The target is an MmcQ/YjbR family DNA-binding protein from Enterococcus diestrammenae.

Target sequence: MLQRAVVSEYISTNFGTSEDFLFEKHPSFGVFRHPISGKWFGVLMEIPRRKLYVSEADDEDIVILNVKINPELGEILRNKPGIYAAYHMNKQHWVSLDLSQLSELSEVVQLVEDSFKLTR

Starting nanobody, numbered sequentially along the chain: QVQLVESGGGVVQAGGSLRLSCAASGSISFIIKMAWYRQAPGNVRRLVAAIGHFGGEGNYEDSVRGRFTISRDNAENTVSLQMNSLKPEDTAIYYCNVKAVIRETQRLEDSWGQGTQVTVSS

Modelled complex:
Amino acid sequence: MLQRAVVSEYISTNFGTSEDFLFEKHPSFGVFRHPISGKWFGVLMEIPRRKLYVSEADDEDIVILNVKINPELGEILRNKPGIYAAYHMNKQHWVSLDLSQLSELSEVVQLVEDSFKLTR
Amino acid sequence: QVQLVESGGGVVQAGGSLRLSCAASGSISFIIKMAWYRQAPGNVRRLVAAIGHFGGEGNYEDSVRGRFTISRDNAENTVSLQMNSLKPEDTAIYYCNVKAVIRETQRLEDSWGQGTQVTVSS
């Protein structure tokens, strides 16, 4: 599974920002913002599994990364393993990546870059 | 585990040029960043230049901006530092630094070269 720390370090290093922890009641929610505009392009969150899955799976906590997408690509993206309609964000423009379903950092790199460009 | 092989250091007169090179090898899944640091006698090790996965112009310490150019060859996992218009103040040990994800563990490792001496005579 892809580790939170690996994703956070990649984004911080390559996009010139670090996680902002803006929510007192959600201390694990880390927001990546553009340095100038302040717009959100990624959100790392630790959530109960049931918040993303409607199946009978247990309710262990998972780490997700929310990124903005081109809505025209939404159906294609959501058909890929580990990519789902976003938790707590606009489901047309955002997806959730379940890091427990991903094995390598390369699987998120293009999606993060696309989100950064879309949110300029 | 990541191994780094540095080359290109030496002695040069002020105004001259040198090119440093560093090749990374090992079981690497992804290289997040490649960088050069330097340490002058009696000083702490300081960042000189860094370059991310996508390449581009890189980030530079103010004192070297416009004179030094960092570049990255992803096919050979090599980072280079082209150093032009060298000054005596650039005299230091230069260290290659690589932050990478290891294939077998999927963990971050921060690796350092042994250092290469650059000496700029006036």
């Amino acid at each position: 599974m892809l580790q939170r720390a690996v994703v956070s370090e990649y984004i911080s290093t390559n996009f010139g920002t670090s996680e902002d922890f803006l929510f007192e009641k959600h201390p694990s929610f880390g927001v990546f913002r553009h340095p100038i505009s302040g717009k959100w392009f990624g959100v790392l969150m630790e959530i109960p599994r049931r918040k993303l899955y409607v199946s009978e799976a247990d309710d262990e906590d998972i780490v997700i990364l929310n990124v903005k997408i081109n809505p025209e690509l939404g159906e294609i993206l959501r058909n890929k393993p580990g990519i789902y309609a976003a938790y707590h964000m606009n489901k047309q423009h955002w997806v959730s990546l379940d890091l427990s379903q991903l094995s390598e950092l390369s699987e998120v790199v293009q999606l993060v870059e696309d989100s950064f460009k879309l949110t300029r | 585990q990541v191994q780094l092989v540095e080359s290109g250091g030496g002695v040069v007169q002020a105004g001259g040029s040198l090119r440093l090179s560093c090749a990374a090898s090992g079981s690497i899944s992804f290289i997040i960043k490649m960088a050069w640091y330097r340490q002058a006698p009696g000083n702490v090790r300081r960042l000189v230049a860094a370059i991310g996965h996508f390449g581009g112009e890189g980030n530079y310490e103010d004192s070297v901006r416009g004179r030094f150019t960092i570049s990255r060859d992803n096919a050979e996992n090599t980072v280079s530092l082209q150093m032009n218009s060298l000054k005596p103040e650039d005299t230091a040990i230069y260290y290659c630094n690589v932050k990478a994800v290891i294939r077998e563990t999927q963990r971050l490792e921060d690796s350092w070269g042994q250092g290469t001496q650059v000496t700029v005579s006036s």

All structures and binding effects here are computed, and experiments might show otherwise.

The first design combines Lys33Arg in CDR1, Gly52Thr in CDR2 and Lys99Arg in CDR3. Lys33 rests against target Thr13, Gly52 grazes target Asn14, and Lys99 forms a salt bridge with target Glu9. The substitutions leave predicted binding about unchanged, so the starting sequence remains the parent, the best design so far. Both arginines take over the lysines' roles, as suits like-for-like exchanges, while Thr52 adds contact with target Thr13 and Asn14 without evident benefit.

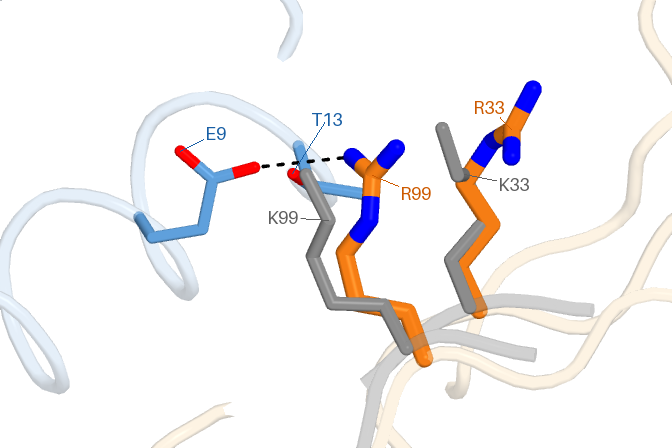
Lys99Arg and Lys33Arg beside target Glu9 and Thr13, with old side chains gray, new ones orange and target residues blue. In every panel, a dashed line is a polar contact in that particular model; a bond that most other predictions lack is treated as absent in the text.

Gln106Leu alters a CDR3 residue that lightly touches target Gln3, Val6 and the Ser103 to Leu105 stretch. The variant is predicted to bind far less strongly than the parent, and no reliable pose emerges. Leucine cannot make the amide's hydrogen bonds, which may matter near this polar loop, though such faint contacts hardly explain so large a loss.

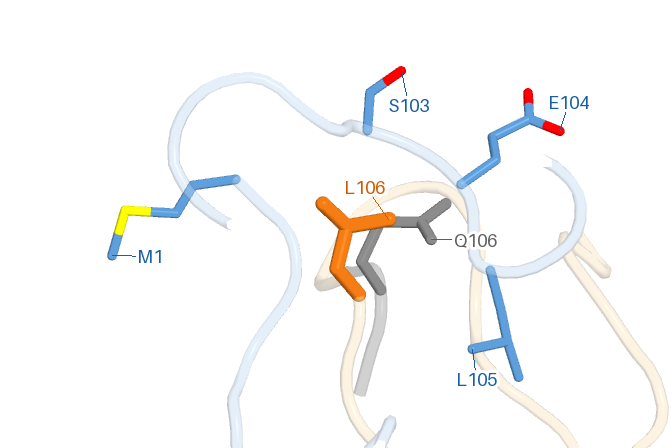
Gln106Leu with target Met1, Ser103, Glu104 and Leu105.

Phe30Tyr, Gly52Leu and Phe54Gly come next. Phe30 in CDR1 lies on target Tyr10, Leu105 and Val109, Gly52 skims Asn14, and Phe54 in CDR2 covers Tyr10, Phe15, Val109 and Glu113. This sequence is modelled to bind much more loosely, with no dependable placement. A hydroxyl on a hydrophobic patch, crowding at position 52 or the lost ring could each be responsible.

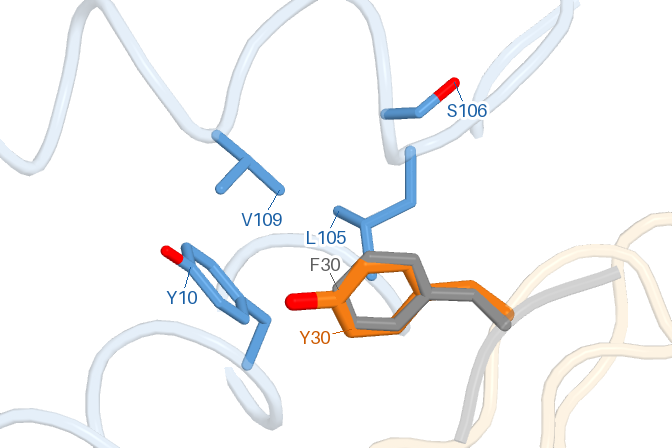
Phe30Tyr with target Tyr10, Leu105, Ser106 and Val109.

Ile32Leu changes a CDR1 residue that nestles against target Tyr10, Thr13 and Leu105 and makes a backbone hydrogen bond to Asn14. Predicted binding strength seems far lower than the parent's, and the complex is poorly defined. Because the two side chains are isomers, shape is the likely issue: isoleucine's branch next to the backbone may fit the site or steady the loop.

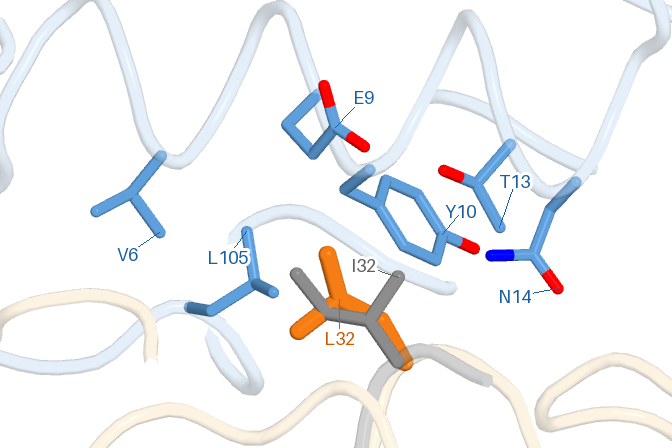
Ile32Leu among target Val6, Glu9, Tyr10, Thr13, Asn14 and Leu105.

Ser29Asp in CDR1 is combined with Gly52Thr and Lys99Arg. Ser29 only brushes target Glu104, Gly52 brushes Asn14, and Lys99 pairs with Glu9. Benchmarked against the parent, the variant ranks higher for predicted binding, and all three substitutions are carried forward. Asp29 hydrogen-bonds to the backbone of target Leu105 and Ser106 and to the Ser106 side chain, while binder Val101 gains contact with target Val6 and Leu105.

Target Leu105 begins a helix, where exposed backbone NH groups welcome a carboxylate. Such capping may outweigh repulsion from nearby target Glu104. The other two substitutions brought no gain in the first design, which points to Asp29 without isolating it.

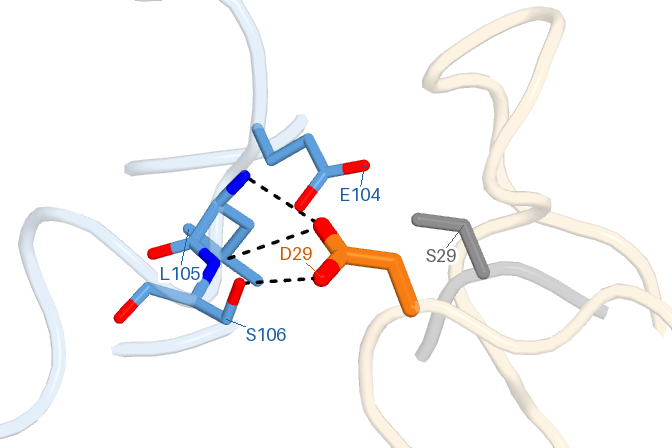
Ser29Asp with target Glu104, Leu105 and Ser106.

Leu108Asp replaces a CDR3 side chain lying against target Val6 and Glu9. Following this substitution, the nanobody is expected to bind far more weakly. It adopts a different pose, with Asp108 forming a salt bridge to target Arg33 and a hydrogen bond to target Trp40. The original site probably disfavors a carboxylate, which would cover valine poorly and repel glutamate.

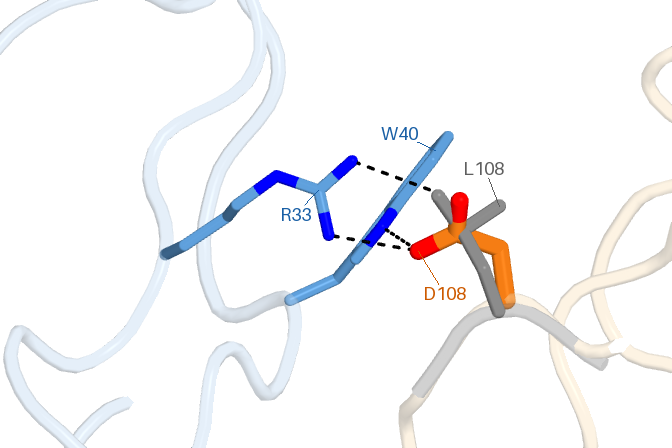
Leu108Asp with target Arg33 and Trp40, the old binder laid onto the new pose.

Asp29Leu, His53Leu and Leu108His span all three CDRs. Asp29 caps the target helix, His53 makes a backbone hydrogen bond to target Asn14, and Leu108 meets Val6 and Glu9. Together the substitutions greatly weaken predicted binding and leave no credible pose. Leucine cannot supply the cap, and histidine is more polar than the leucine it replaces, but the individual effects cannot be separated.

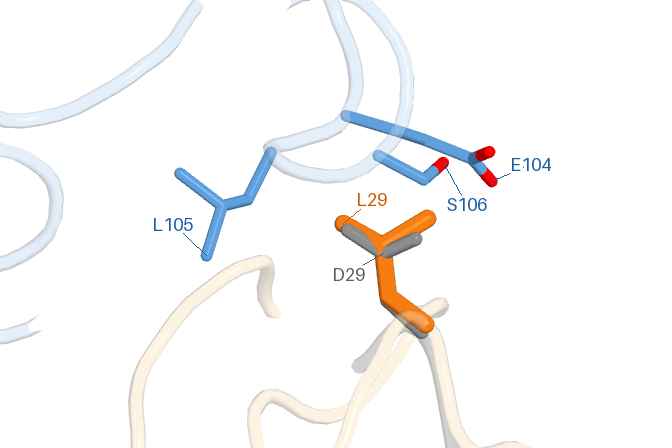
Asp29Leu with target Glu104, Leu105 and Ser106, the variant laid onto the earlier design's pose.

Another design carries His53Asn, Phe54Arg and Gln106Tyr. In the current parent, His53 bonds to target Asn14, Phe54 lies on Asn14, Phe15 and Glu113, and Gln106 touches Leu2, Ser103 and Glu104 while hydrogen-bonding to the Leu105 backbone. The variant is computed to bind far less strongly. Asn53 keeps the backbone bond, and Arg54 adds a salt bridge to target Glu113 and contact with Phe116, but Tyr106 retains only target Ser103. The new ion pair may be poor compensation for losing the phenyl ring and the glutamine's hydrogen bond.

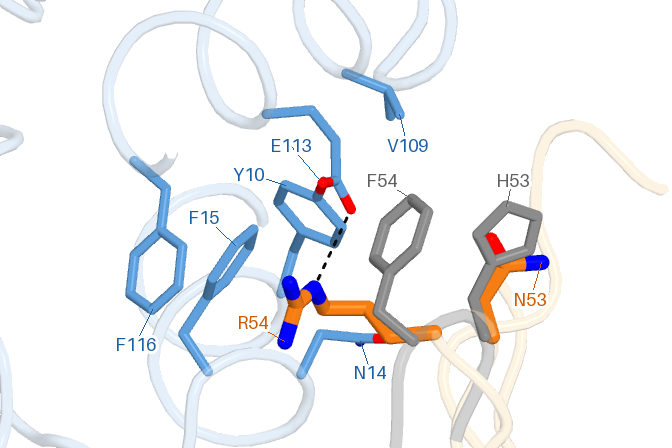
Phe54Arg and His53Asn with target Tyr10, Asn14, Phe15, Val109, Glu113 and Phe116.

Asp29Ser, Lys33Arg and Thr52Gly alter the helix cap, a contact with target Thr13, and the threonine against target Thr13 and Asn14. This sequence is predicted to bind more loosely than the parent. Arg33 still meets Thr13, but Ser29 and Gly52 scarcely reach the target, and binder Val101 loses its contacts. The missing cap is a plausible cause, though Gly52 may contribute.

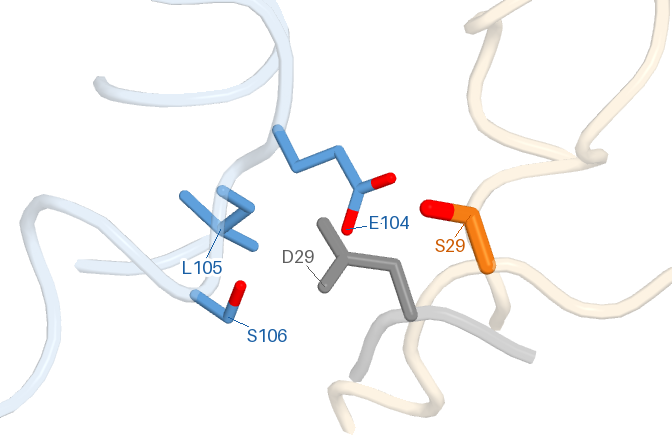
Asp29Ser, accompanying Lys33Arg and Thr52Gly, near target Glu104, Leu105 and Ser106.

Asp29Ser is next joined by Arg99Lys and Arg107Lys in CDR3. Besides the capping aspartate, these affect the salt bridge to target Glu9 and a glancing contact with target Val6. Modelled binding strength seems lower than the parent's. Lys99 keeps the bridge and Lys107 makes no lasting contact, while the hydrogen bonds from binder positions 29 and 106 disappear. Thr52 is still present, so suspicion again falls on the loss of Asp29.

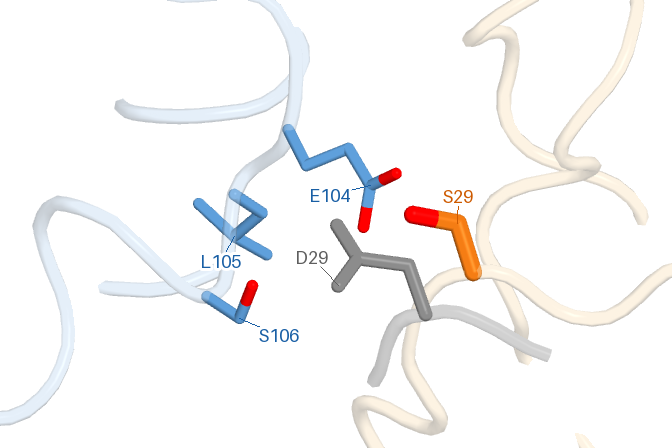
Asp29Ser, accompanying Arg99Lys and Arg107Lys, near target Glu104, Leu105 and Ser106.

Lys33Arg is then made alone, at the residue resting on target Thr13. The variant ranks about equally with the parent for predicted binding and is not retained. Arginine makes the same contact, suggesting that either long basic side chain serves here.

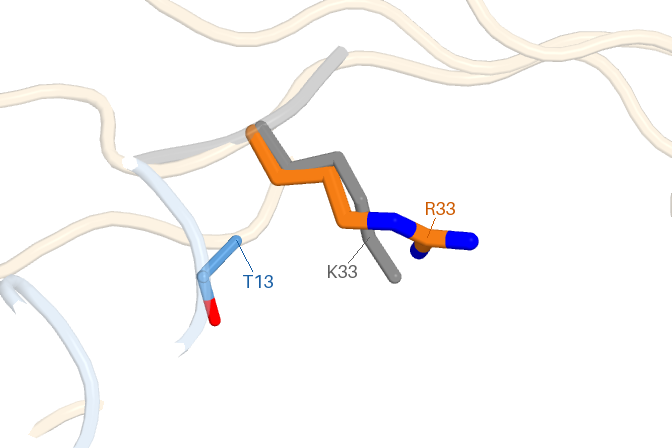
Lys33Arg beside target Thr13.

Asp29Ser and Thr52Gly are combined with Ala100Phe. Asp29 and Thr52 engage the target's helix start and its Thr13 and Asn14, respectively, whereas Ala100 in CDR3 has no stable contact. Following these substitutions, the nanobody is predicted to bind more weakly. Phe100 finds no partner, the two reverted residues make only faint contact, and binder Val101 again disengages. All three returns to Ser29 fare worse, consistent with a useful cap.

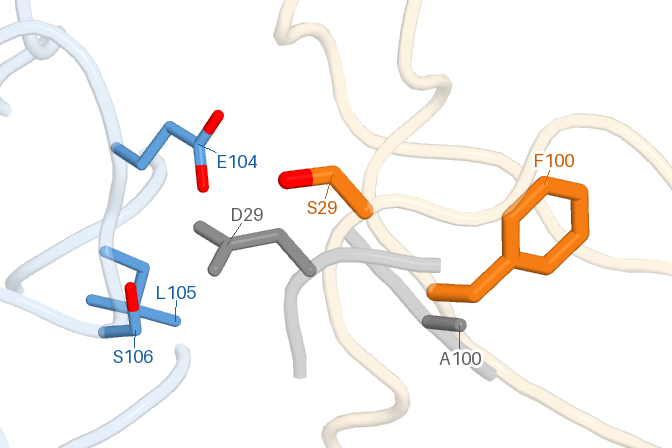
Asp29Ser and Ala100Phe, with target Glu104, Leu105 and Ser106.

Phe30Val shrinks the side chain lying on target Tyr10, Leu105 and Val109. It leaves predicted binding essentially unchanged, and the parent keeps Phe30. Valine gives up target Tyr10 but holds Leu105 and Val109 and reaches Ser106, so a smaller hydrophobic group appears sufficient.

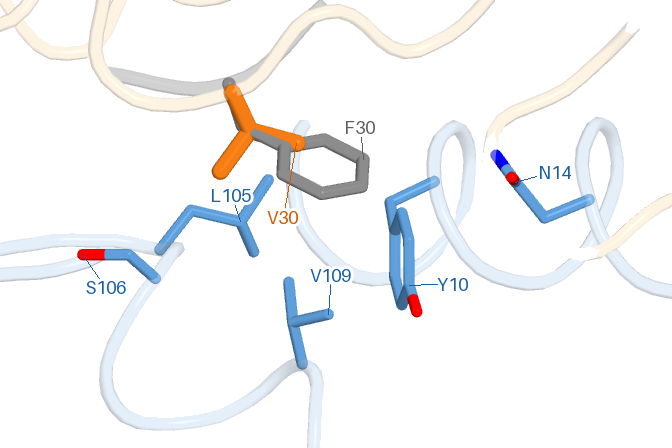
Phe30Val with target Tyr10, Asn14, Leu105, Ser106 and Val109.

Ile102Pro changes a CDR3 residue with no persistent target contact. The variant is predicted to bind more strongly and becomes the parent. Proline also stays clear of the target, while binder Arg99 gains packing against target Glu9 and binder Val101 loses target Leu105. These shifts do not explain the gain, but proline restricts the backbone and may hold the loop in a favorable shape.

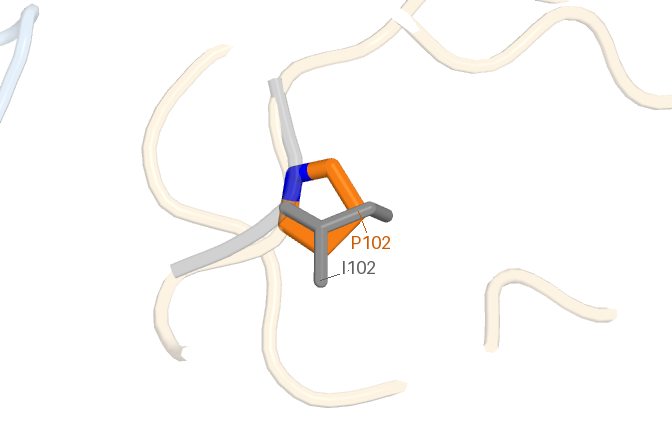
Ile102Pro, with no target residue close enough to be drawn.

Thr52Tyr, Arg99Tyr and Arg107Trp introduce three aromatic rings. Thr52 touches target Thr13 and Asn14, Arg99 pairs with Glu9, and Arg107 grazes Val6. This sequence is expected to bind more loosely than the parent. Trp107 spreads over target Gln3, Ala5 and Val6, but Tyr99 offers Glu9 a hydrogen bond in place of the salt bridge. Tyr52 loses target Asn14, as does the backbone of binder Ile32. These polar losses may outweigh the added packing.

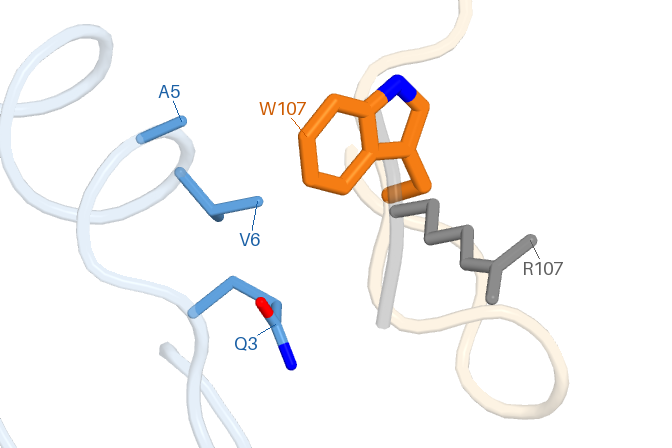
Arg107Trp with target Gln3, Ala5 and Val6.

Thr52Ser removes one methyl group from the residue against target Thr13 and Asn14. Predicted binding strength seems far lower than the parent's. Serine touches the same two residues, so the contacts do not explain the drop. Nor is the missing methyl a sufficient explanation, since earlier designs with glycine here suffer less.

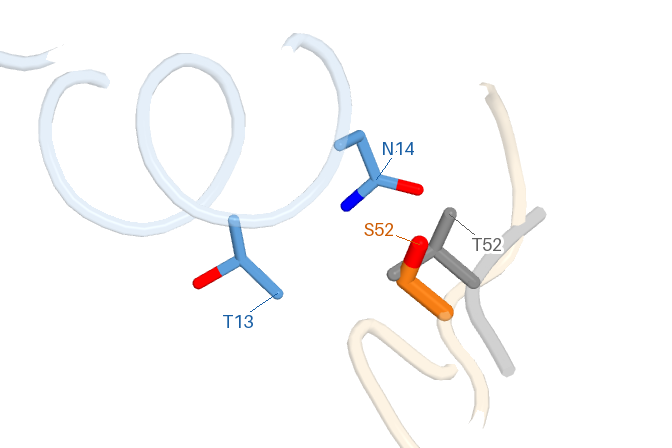
Thr52Ser beside target Thr13 and Asn14.

The best design overall carries Ser29Asp, Gly52Thr, Lys99Arg and Ile102Pro. It is predicted to bind far better than the starting nanobody, with a confidently modelled interface.

Final sequence: QVQLVESGGGVVQAGGSLRLSCAASGSIDFIIKMAWYRQAPGNVRRLVAAITHFGGEGNYEDSVRGRFTISRDNAENTVSLQMNSLKPEDTAIYYCNVRAVPRETQRLEDSWGQGTQVTVSS

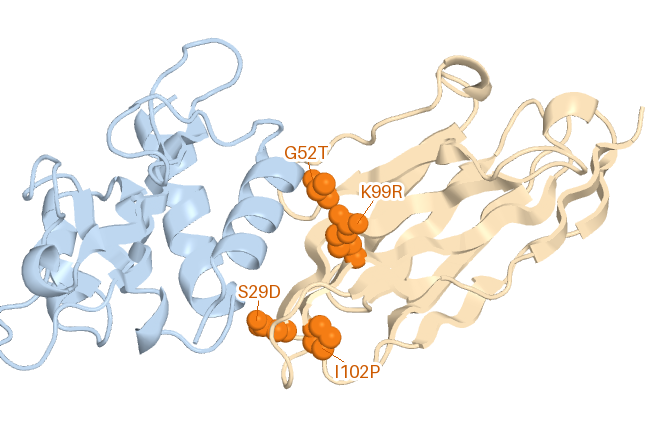
The final complex, with the target pale blue, the binder pale orange and side chains that differ from the start as orange spheres.

The predictions favor a binder that combines hydrophobic coverage of the target's helices with well-placed polar groups. Ile32 suits target Tyr10, Thr13 and Leu105, and Leu108 suits target Val6 and Glu9, while binder position 30 accepts phenylalanine or valine. The favored polar partners are Asp29 at the helix beginning with target Leu105, Gln106 at that same residue's backbone, and a basic side chain at position 99 facing target Glu9. Binder position 33 takes lysine or arginine, and Thr52 and Pro102 are preferred in the final setting for reasons the contacts leave open. Phe54 is worth keeping, although it is never changed alone, as is the untested salt bridge from binder Arg103 to target Glu104.

The predictions argue against leucine at binder positions 32 and 106, serine at 52 and aspartate at 108. They also caution against assuming that a conservative substitution is harmless, or that an extra salt bridge or larger ring will repay the loss of existing contacts.